# Designing a minibinder for a DNA methyltransferase

The target is methylated-DNA--[protein]-cysteine S-methyltransferase from Aurantimonadaceae.

Target sequence: MVETFFLERQRTPIGQLVLLTDADDRLRVADWVDYEVRMHRRLFLQYGSVAIDARAGRSAAYCAFEAYFAGEVGALSSLPVRMNGTPFQCSVWNELLRIPVGTTITYGELARRIGRPTAFRAVGSANGLNTINIVVPCHRVVGANASLTGYGSGLSRKQWLLDHESGRPTMFG

Starting binder: MITKDDLKALLGEVNAQIAEVKARGNSGQVQADLLDLHQIKFGIELAIMDAKDELVEAAYRELRADFDEFMARYRRRQ

The two are predicted to dock like this:
């Protein structure tokens, strides 16, 4: 039997999100409409074929994103998520979840925290393969001089999210 | 001695290969090859920015090995 995910689209100040939740209301995907081809490719790699249905009502994730973009930057921290990856990928994603809102770490520090201080390709790849944008905060990982390089959803979005989370004026406001 | 200049040279090699693969069209295999190369490229860029001096040689060797393995597979298909 093929697993069923439920689709929502949500307008935000920095674009339209596509949200996929499962039958237990766990967030499985949060990605941008302008990267929908990438989203489907990553979904297939993690889960194979899945059924995608319309959702009755709004998910907990939809409501949490609404609060997050309205200024409650901590609203995403308790969302139930589910990711499917290799043990290494999951170790990276779990370390991302420990980065407090309003803060950043470097890629080198991320590599150190997972016990693989020279594995830059693997860490960069795992960070970029995050399918649950913002909630799993790959945008909080920066280059050594606060360089924004490597955010797969665009550097302007990465800057906006960092400014939003730290209370700085955003480039759209 | 291996330095960040060696990483920059490797980055140049990877960029040249990306350009060659892009020129072959937009097939599924081309897209898979570009994904692999962009992951390697990003790893090199991160090592240039973030690797501590004492880790540069080990990071270089890992990234060189990744690119050499890609090239071996790619060349077998040509």

Every structure and binding outcome here is a computed prediction rather than a measurement.

## Helix 2 and the target's aromatic rings

Round 1. What do L46P and D50L do in the binder's helix 2?

Result: Predicted affinity falls sharply, and the starting design remains the incumbent. Binder L46 rests against target Y107 and F120, while binder D50 hydrogen-bonds to the target backbone at Y107, G108 and A144. The variant cannot be placed reliably. Proline tends to disrupt helices and a leucine side chain cannot hydrogen-bond, so either substitution could be responsible.

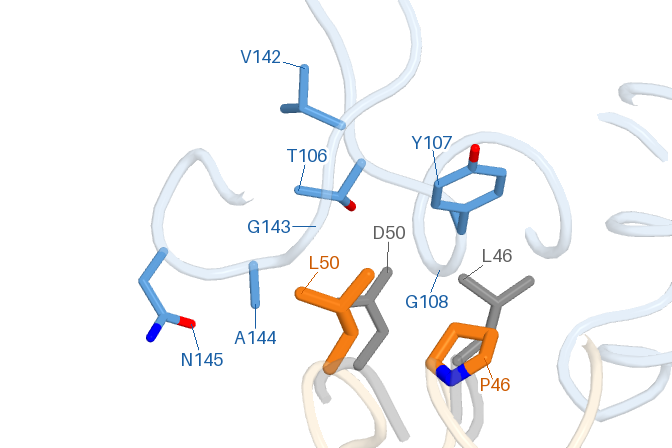
D50L and L46P are overlaid on the earlier pose near target Y107, G108 and A144, with old side chains gray, new ones orange and target residues blue. The close-ups each come from a single predicted structure, whose polar contacts are dashed; the text counts only contacts that most of the models share.

Round 2. What happens with F42R and L46F, a helical turn apart?

Result: There is a large fall in predicted affinity, and neither is kept. Binder F42 lies against target Y107, G124, T149 and G150, where the glycines probably leave room for a flat ring. The variant has no dependable pose, but arginine plausibly brings unwelcome charge here, and phenylalanine at 46 may crowd the target's rings.

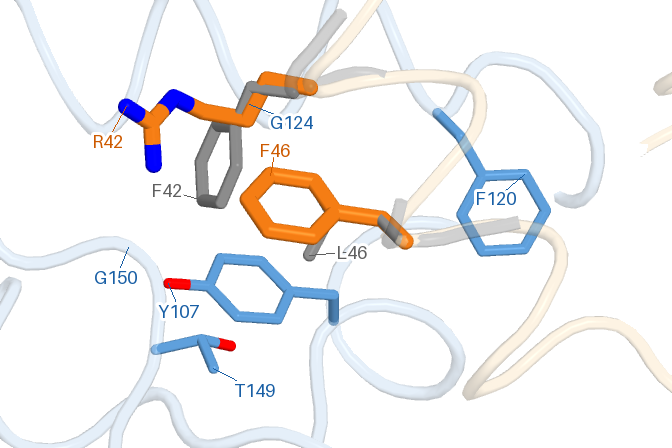
L46F and F42R are shown with target Y107, F120, G124, T149 and G150.

## Contacts around target T118 and R121

Round 3. How does helix 3 respond to L55N and E62N?

Result: Predicted affinity falls, so the incumbent stays. Binder L55 touches P117 and T118 in a target loop, and binder E62 hydrogen-bonds to that threonine. The new contacts are uncertain. Asparagine is more polar than leucine and shorter than glutamate, which might loosen both attachments.

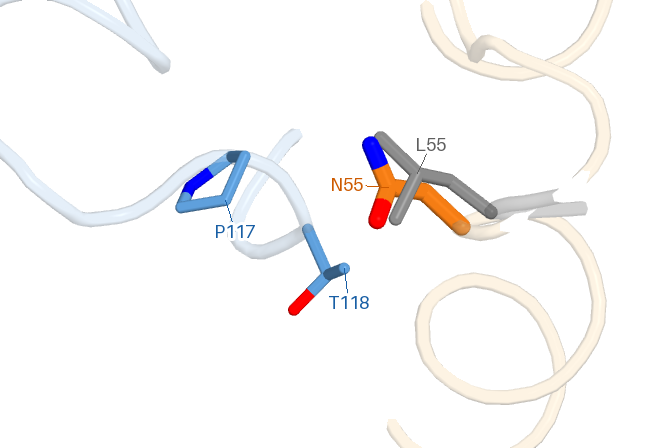
L55N appears beside target P117 and T118.

Round 4. What about Q39E in helix 2 with D66E in helix 3?

Result: Predicted affinity holds about steady, and the pair is set aside. Binder E39 keeps glutamine's hydrogen bond to target S125 and adds a salt bridge to target R121, which binder position 66 pairs with as before. Elsewhere, binder L55 and L63 lose contact with target P117 and R121, respectively, perhaps offsetting the added bridge.

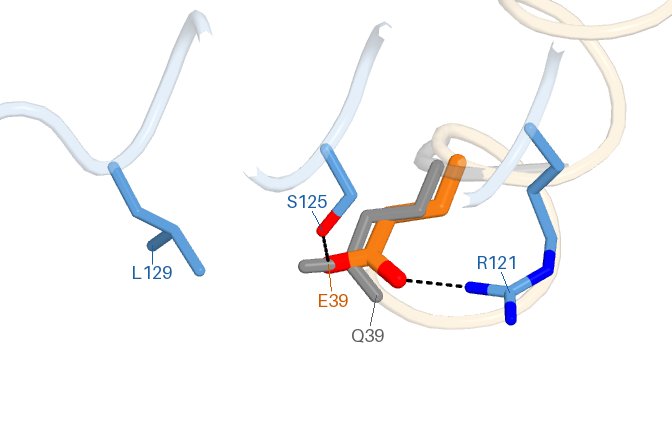
Q39E is drawn with target R121, S125 and L129.

## Either side of the loop between helices 2 and 3

Round 5. What follows from M49E and D50E at the end of helix 2?

Result: Little changes in predicted affinity, and the incumbent stands. Binder position 49 moves from target T149 to G143 and A144. Binder E50 retains aspartate's backbone hydrogen bonds and adds one to target T106, but no longer lies against target F120. Binder L55 also leaves target P117, so gains and losses may balance.

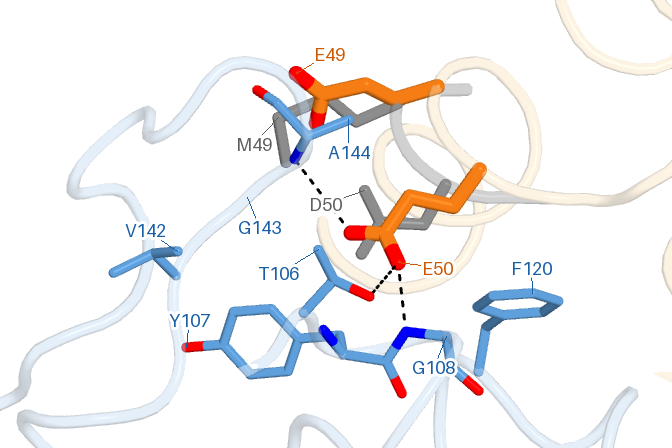
D50E and M49E are shown near target T106, Y107, G108, G143 and A144.

Round 6. How does M49E fare alongside A58Q in helix 3?

Result: Predicted affinity stays roughly level, and neither is adopted. Binder E49 trades methionine's contact with target T149 for hydrogen bonds to the target backbone at A144 and N145. Binder Q58 hydrogen-bonds to target T118, which alanine only touched. These bonds may merely replace ones made with water.

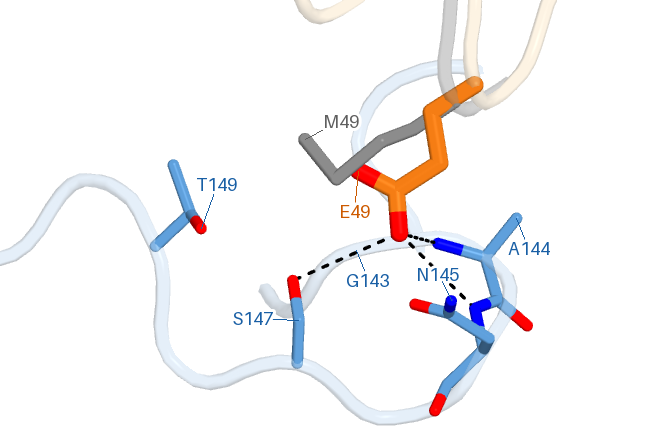
M49E appears with target G143, A144, N145 and T149.

Round 7. What happens when D50E is paired with L55D?

Result: Predicted affinity rises sharply, making this the new incumbent. The longer binder E50 reaches target T106 while keeping the hydrogen bonds to the target backbone at Y107, G108 and A144. Binder D55 still touches target T118 but leaves P117, and the binder's loop residue K52 gains contact with target R112.

The T106 bond also forms in round 5 without a gain, so it is an incomplete explanation. An acid at 55 may suit this arginine-rich region, or the pair may reposition the loop. Neither substitution earns sole credit.

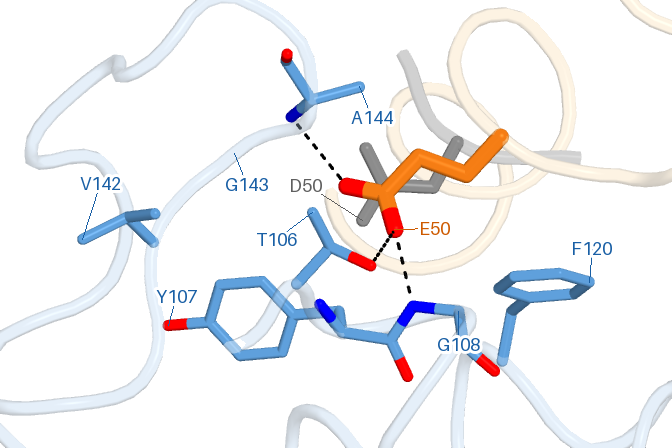
D50E is drawn among target T106, Y107, G108, F120 and A144.

Round 8. What do A47I and the reversion E50D do?

Result: A steep fall in predicted affinity leaves the incumbent in place. Binder A47 sits against target F120, where branched isoleucine may not fit. Shortening binder E50 probably sacrifices the bond to target T106. The variant lacks a reliable pose, whereas the starting design has one with aspartate, which casts some suspicion on isoleucine.

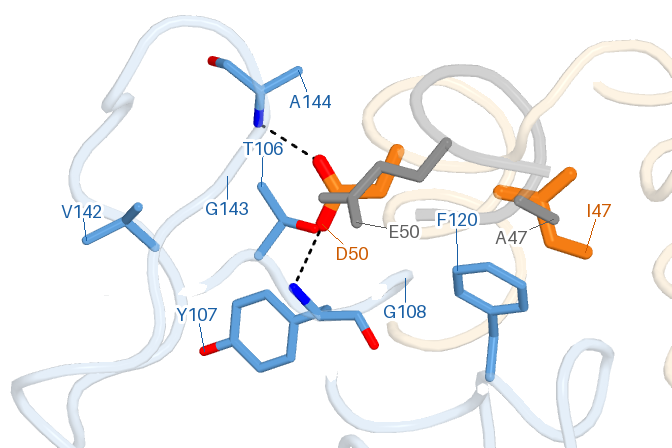
E50D and A47I are shown with target T106, Y107, F120 and A144.

Round 9. How do D55G and A58S affect helix 3?

Result: Predicted affinity falls a long way, and both are discarded. Binder G55 only grazes target T118, and binder E62 loses its packing there. Binder S58 adds a hydrogen bond to that threonine and binder E50 gains contact with target F120, yet these do not compensate. Glycine's flexibility may destabilize the start of the helix.

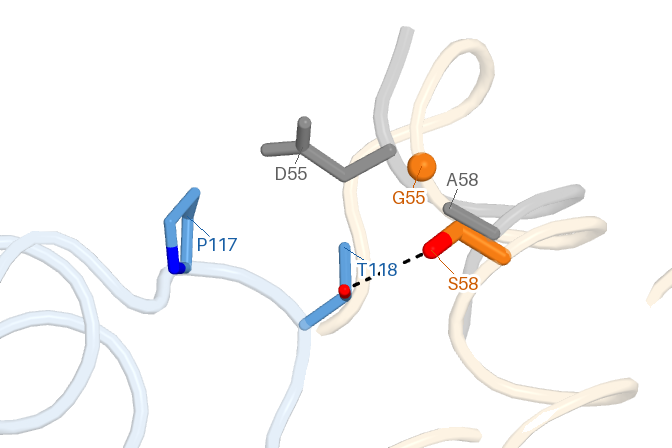
A58S and D55G appear next to target P117 and T118.

## The middle of helix 2 and its neighbors

Round 10. What comes of F42T with A47V?

Result: Predicted affinity falls heavily, so the incumbent is retained. No trustworthy arrangement emerges for the variant. Threonine probably cannot cover the target surface between Y107 and G150 as binder F42 does, while valine may crowd target F120. Both new residues also branch near the backbone, which helices tend to disfavor.

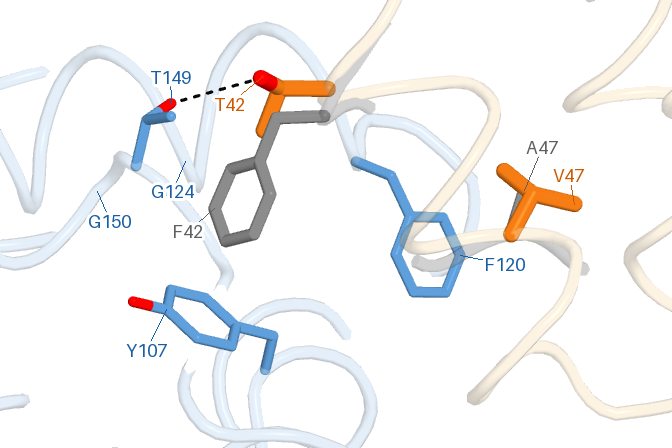
F42T and A47V are drawn with target Y107, F120, G124 and G150.

Round 11. What about L35K and Q39F, earlier in helix 2?

Result: Predicted affinity rises, and both substitutions join the incumbent. Binder Q39, by now only brushing target R121 and S125, gives way to a ring that rests on target S125 and L129. Binder L35 has no consistent contact, whereas K35 lies near the similarly charged target R41. Added nonpolar packing seems the likelier benefit, though the substitutions are not tested separately.

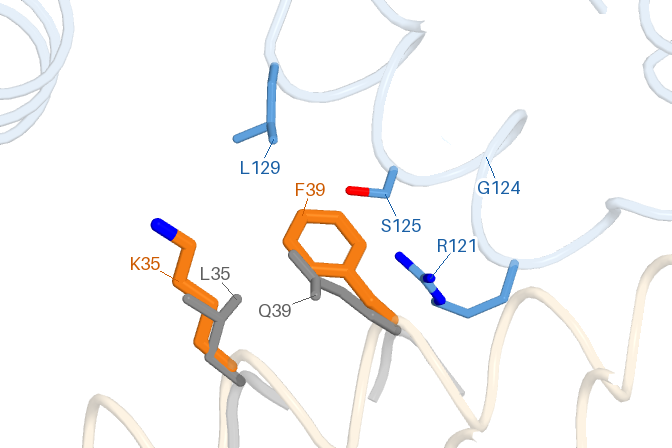
Q39F and L35K are shown with target R121, S125 and L129.

Round 12. What happens when D36Y accompanies the reversion F39Q?

Result: Predicted affinity is essentially unchanged, and the incumbent keeps D36 and F39. Binder Q39 touches target S125 but loses L129, while binder Y36 reaches target R121 from a position with no steady contact before. One aromatic contact may be standing in for another.

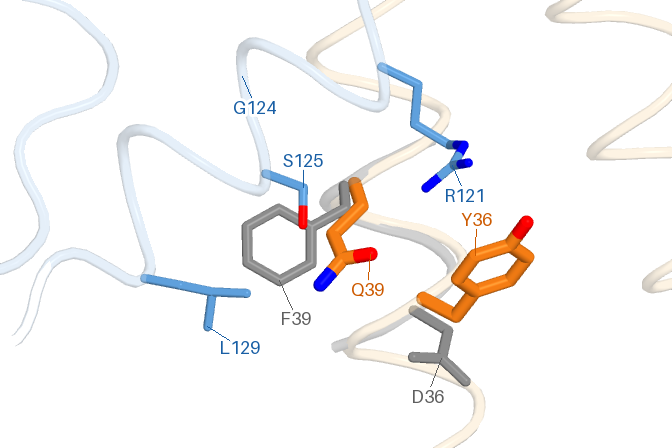
F39Q and D36Y appear near target R121, S125 and L129.

Round 13. How do G43E in helix 2 and D66Y in helix 3 fare?

Result: The pair brings a sharp fall in predicted affinity and is dropped. Binder G43 lies just within reach of target F120 and R121, possibly leaving no room for glutamate. Tyrosine cannot reproduce the salt bridge from binder D66 to target R121. With the variant's placement unresolved, either explanation remains possible.

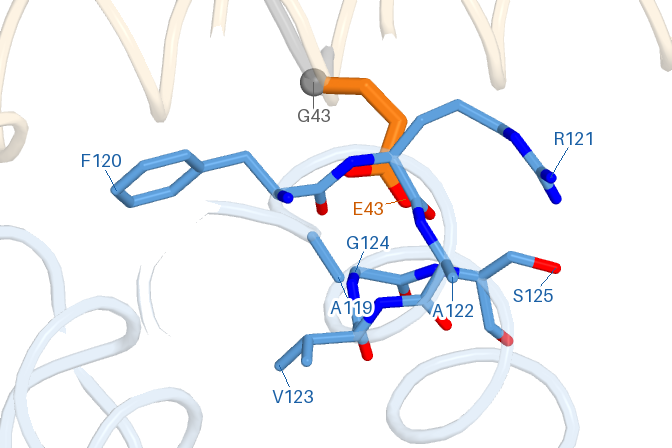
G43E is overlaid on the earlier pose beside target F120, R121 and G124.

Round 14. What does F42R do in combination with L46Y?

Result: Predicted affinity falls far below that of the incumbent, which stays. Binder F42 and L46 both contact target Y107, and replacing them again yields no credible pose. Arginine is the common factor with round 2, but both rounds also put a larger ring at 46, so charge and crowding cannot be separated.

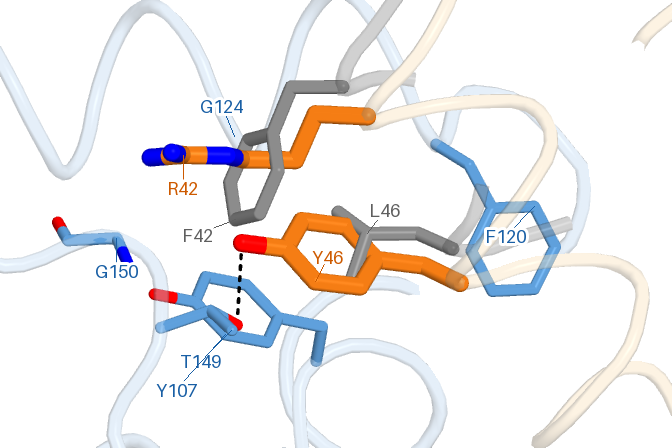
L46Y and F42R are drawn with target Y107, F120 and T149.

## Polar and charged side chains across both helices

Round 15. What is the effect of removing two charges with K35Q and E50Q?

Result: Predicted affinity falls, and the incumbent is unchanged. Binder Q35 replaces a like-charge approach to target R41 with a hydrogen bond. Binder Q50 still bonds to the target backbone at Y107 and G108 and adds V142, but loses the bonds to target T106 and A144. Since the change at 35 looks favorable, the altered network at 50 is the more plausible cost.

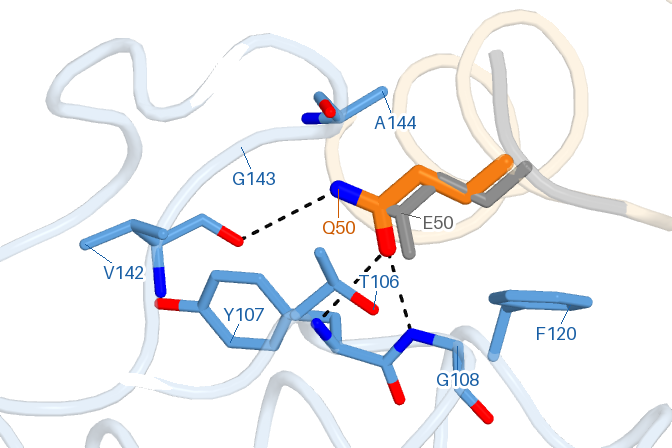
E50Q is shown among target T106, Y107, G108, V142 and A144.

Round 16. What do A58H and D66E do along helix 3?

Result: A fall in predicted affinity rules out the pair. Binder H58 adds a hydrogen bond to alanine's contact with target T118, and binder E66 preserves the salt bridge to target R121. These contacts do not explain the decline.

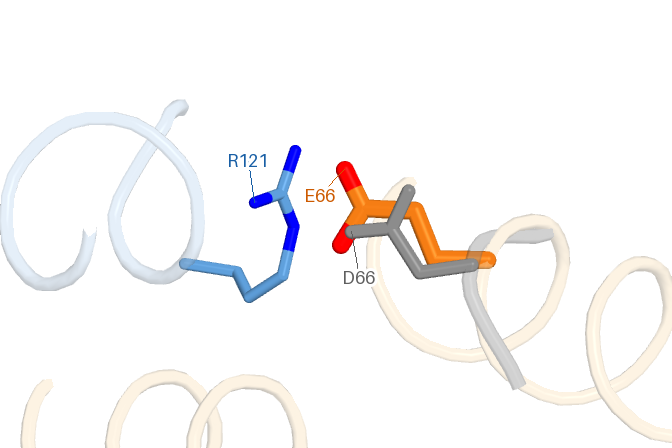
D66E appears beside target R121.

Round 17. What if A58E accompanies D66E instead?

Result: Again predicted affinity falls, and the incumbent remains. Binder position 58 still touches target T118 and position 66 still pairs with target R121, so no lost contact accounts for it. D66E is also part of the neutral pair in round 4, hinting at a cost from position 58, although glutamine there is tolerated alongside M49E in round 6.

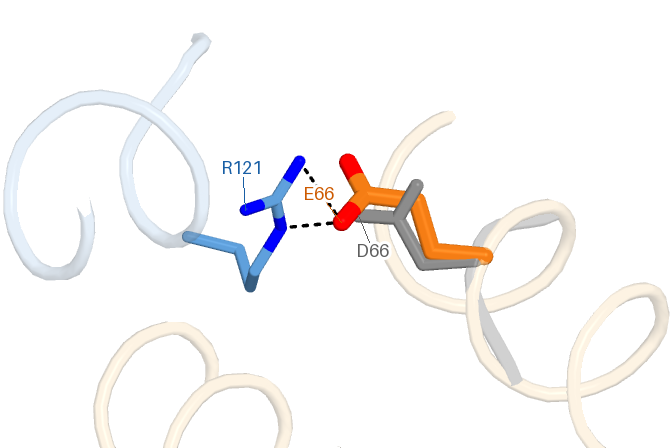
D66E is drawn with target R121.

Round 18. How does helix 2 respond to K35T and L46K?

Result: Predicted affinity falls steeply, and neither is carried forward. Threonine removes the binder's positive charge near target R41, while lysine puts one where binder L46 meets target Y107 and F120. The variant's contacts cannot be assigned, but burying a charge in place of leucine is the likelier penalty.

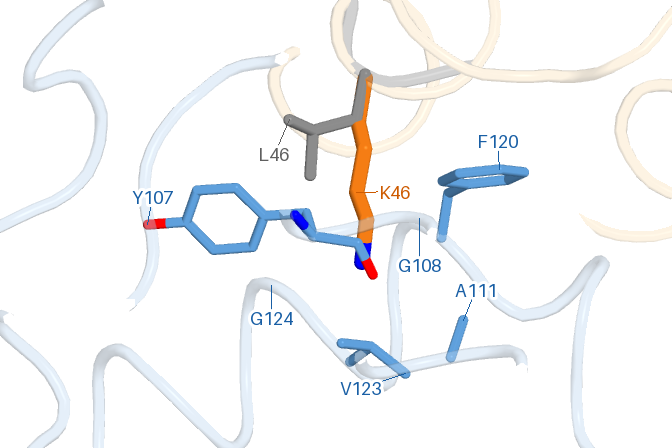
L46K is overlaid on the earlier pose near target Y107, A111, F120 and V123.

## The whole interface

The best design comes from round 11 and carries L35K, Q39F, D50E and L55D. Its predicted affinity is far above the starting design's, and its interface is modelled with confidence.

Final binder: MITKDDLKALLGEVNAQIAEVKARGNSGQVQADLKDLHFIKFGIELAIMEAKDEDVEAAYRELRADFDEFMARYRRRQ

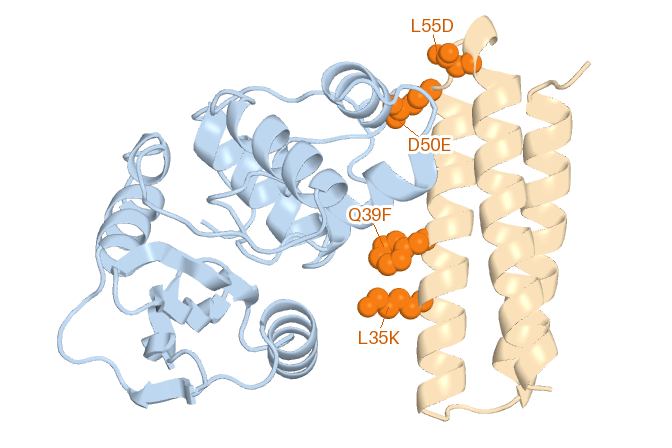
The final complex shows the target in pale blue and the binder in pale orange, with side chains that differ from the start as orange spheres.

The predictions favor a nonpolar center on binder helix 2, with F42 and L46 against target Y107 and small residues at 43 and 47 beside target F120. Every pair that alters one of these positions sharply lowers predicted affinity. An aromatic residue at binder 39, reaching target L129, appears useful but replaceable.

Around that center, they favor glutamate at binder 50, bonding to target T106 and the nearby backbone, in combination with aspartate at 55. On helix 3, the preferred design keeps A58 and E62 against target T118 and D66 paired with target R121.

The predictions argue against charge, proline or extra bulk in the center, glycine at binder 55, and removing the binder's acids at 50, 62 or 66, though each warning rests on paired substitutions. They favor preserving the existing fit over adding hydrogen bonds at its edges.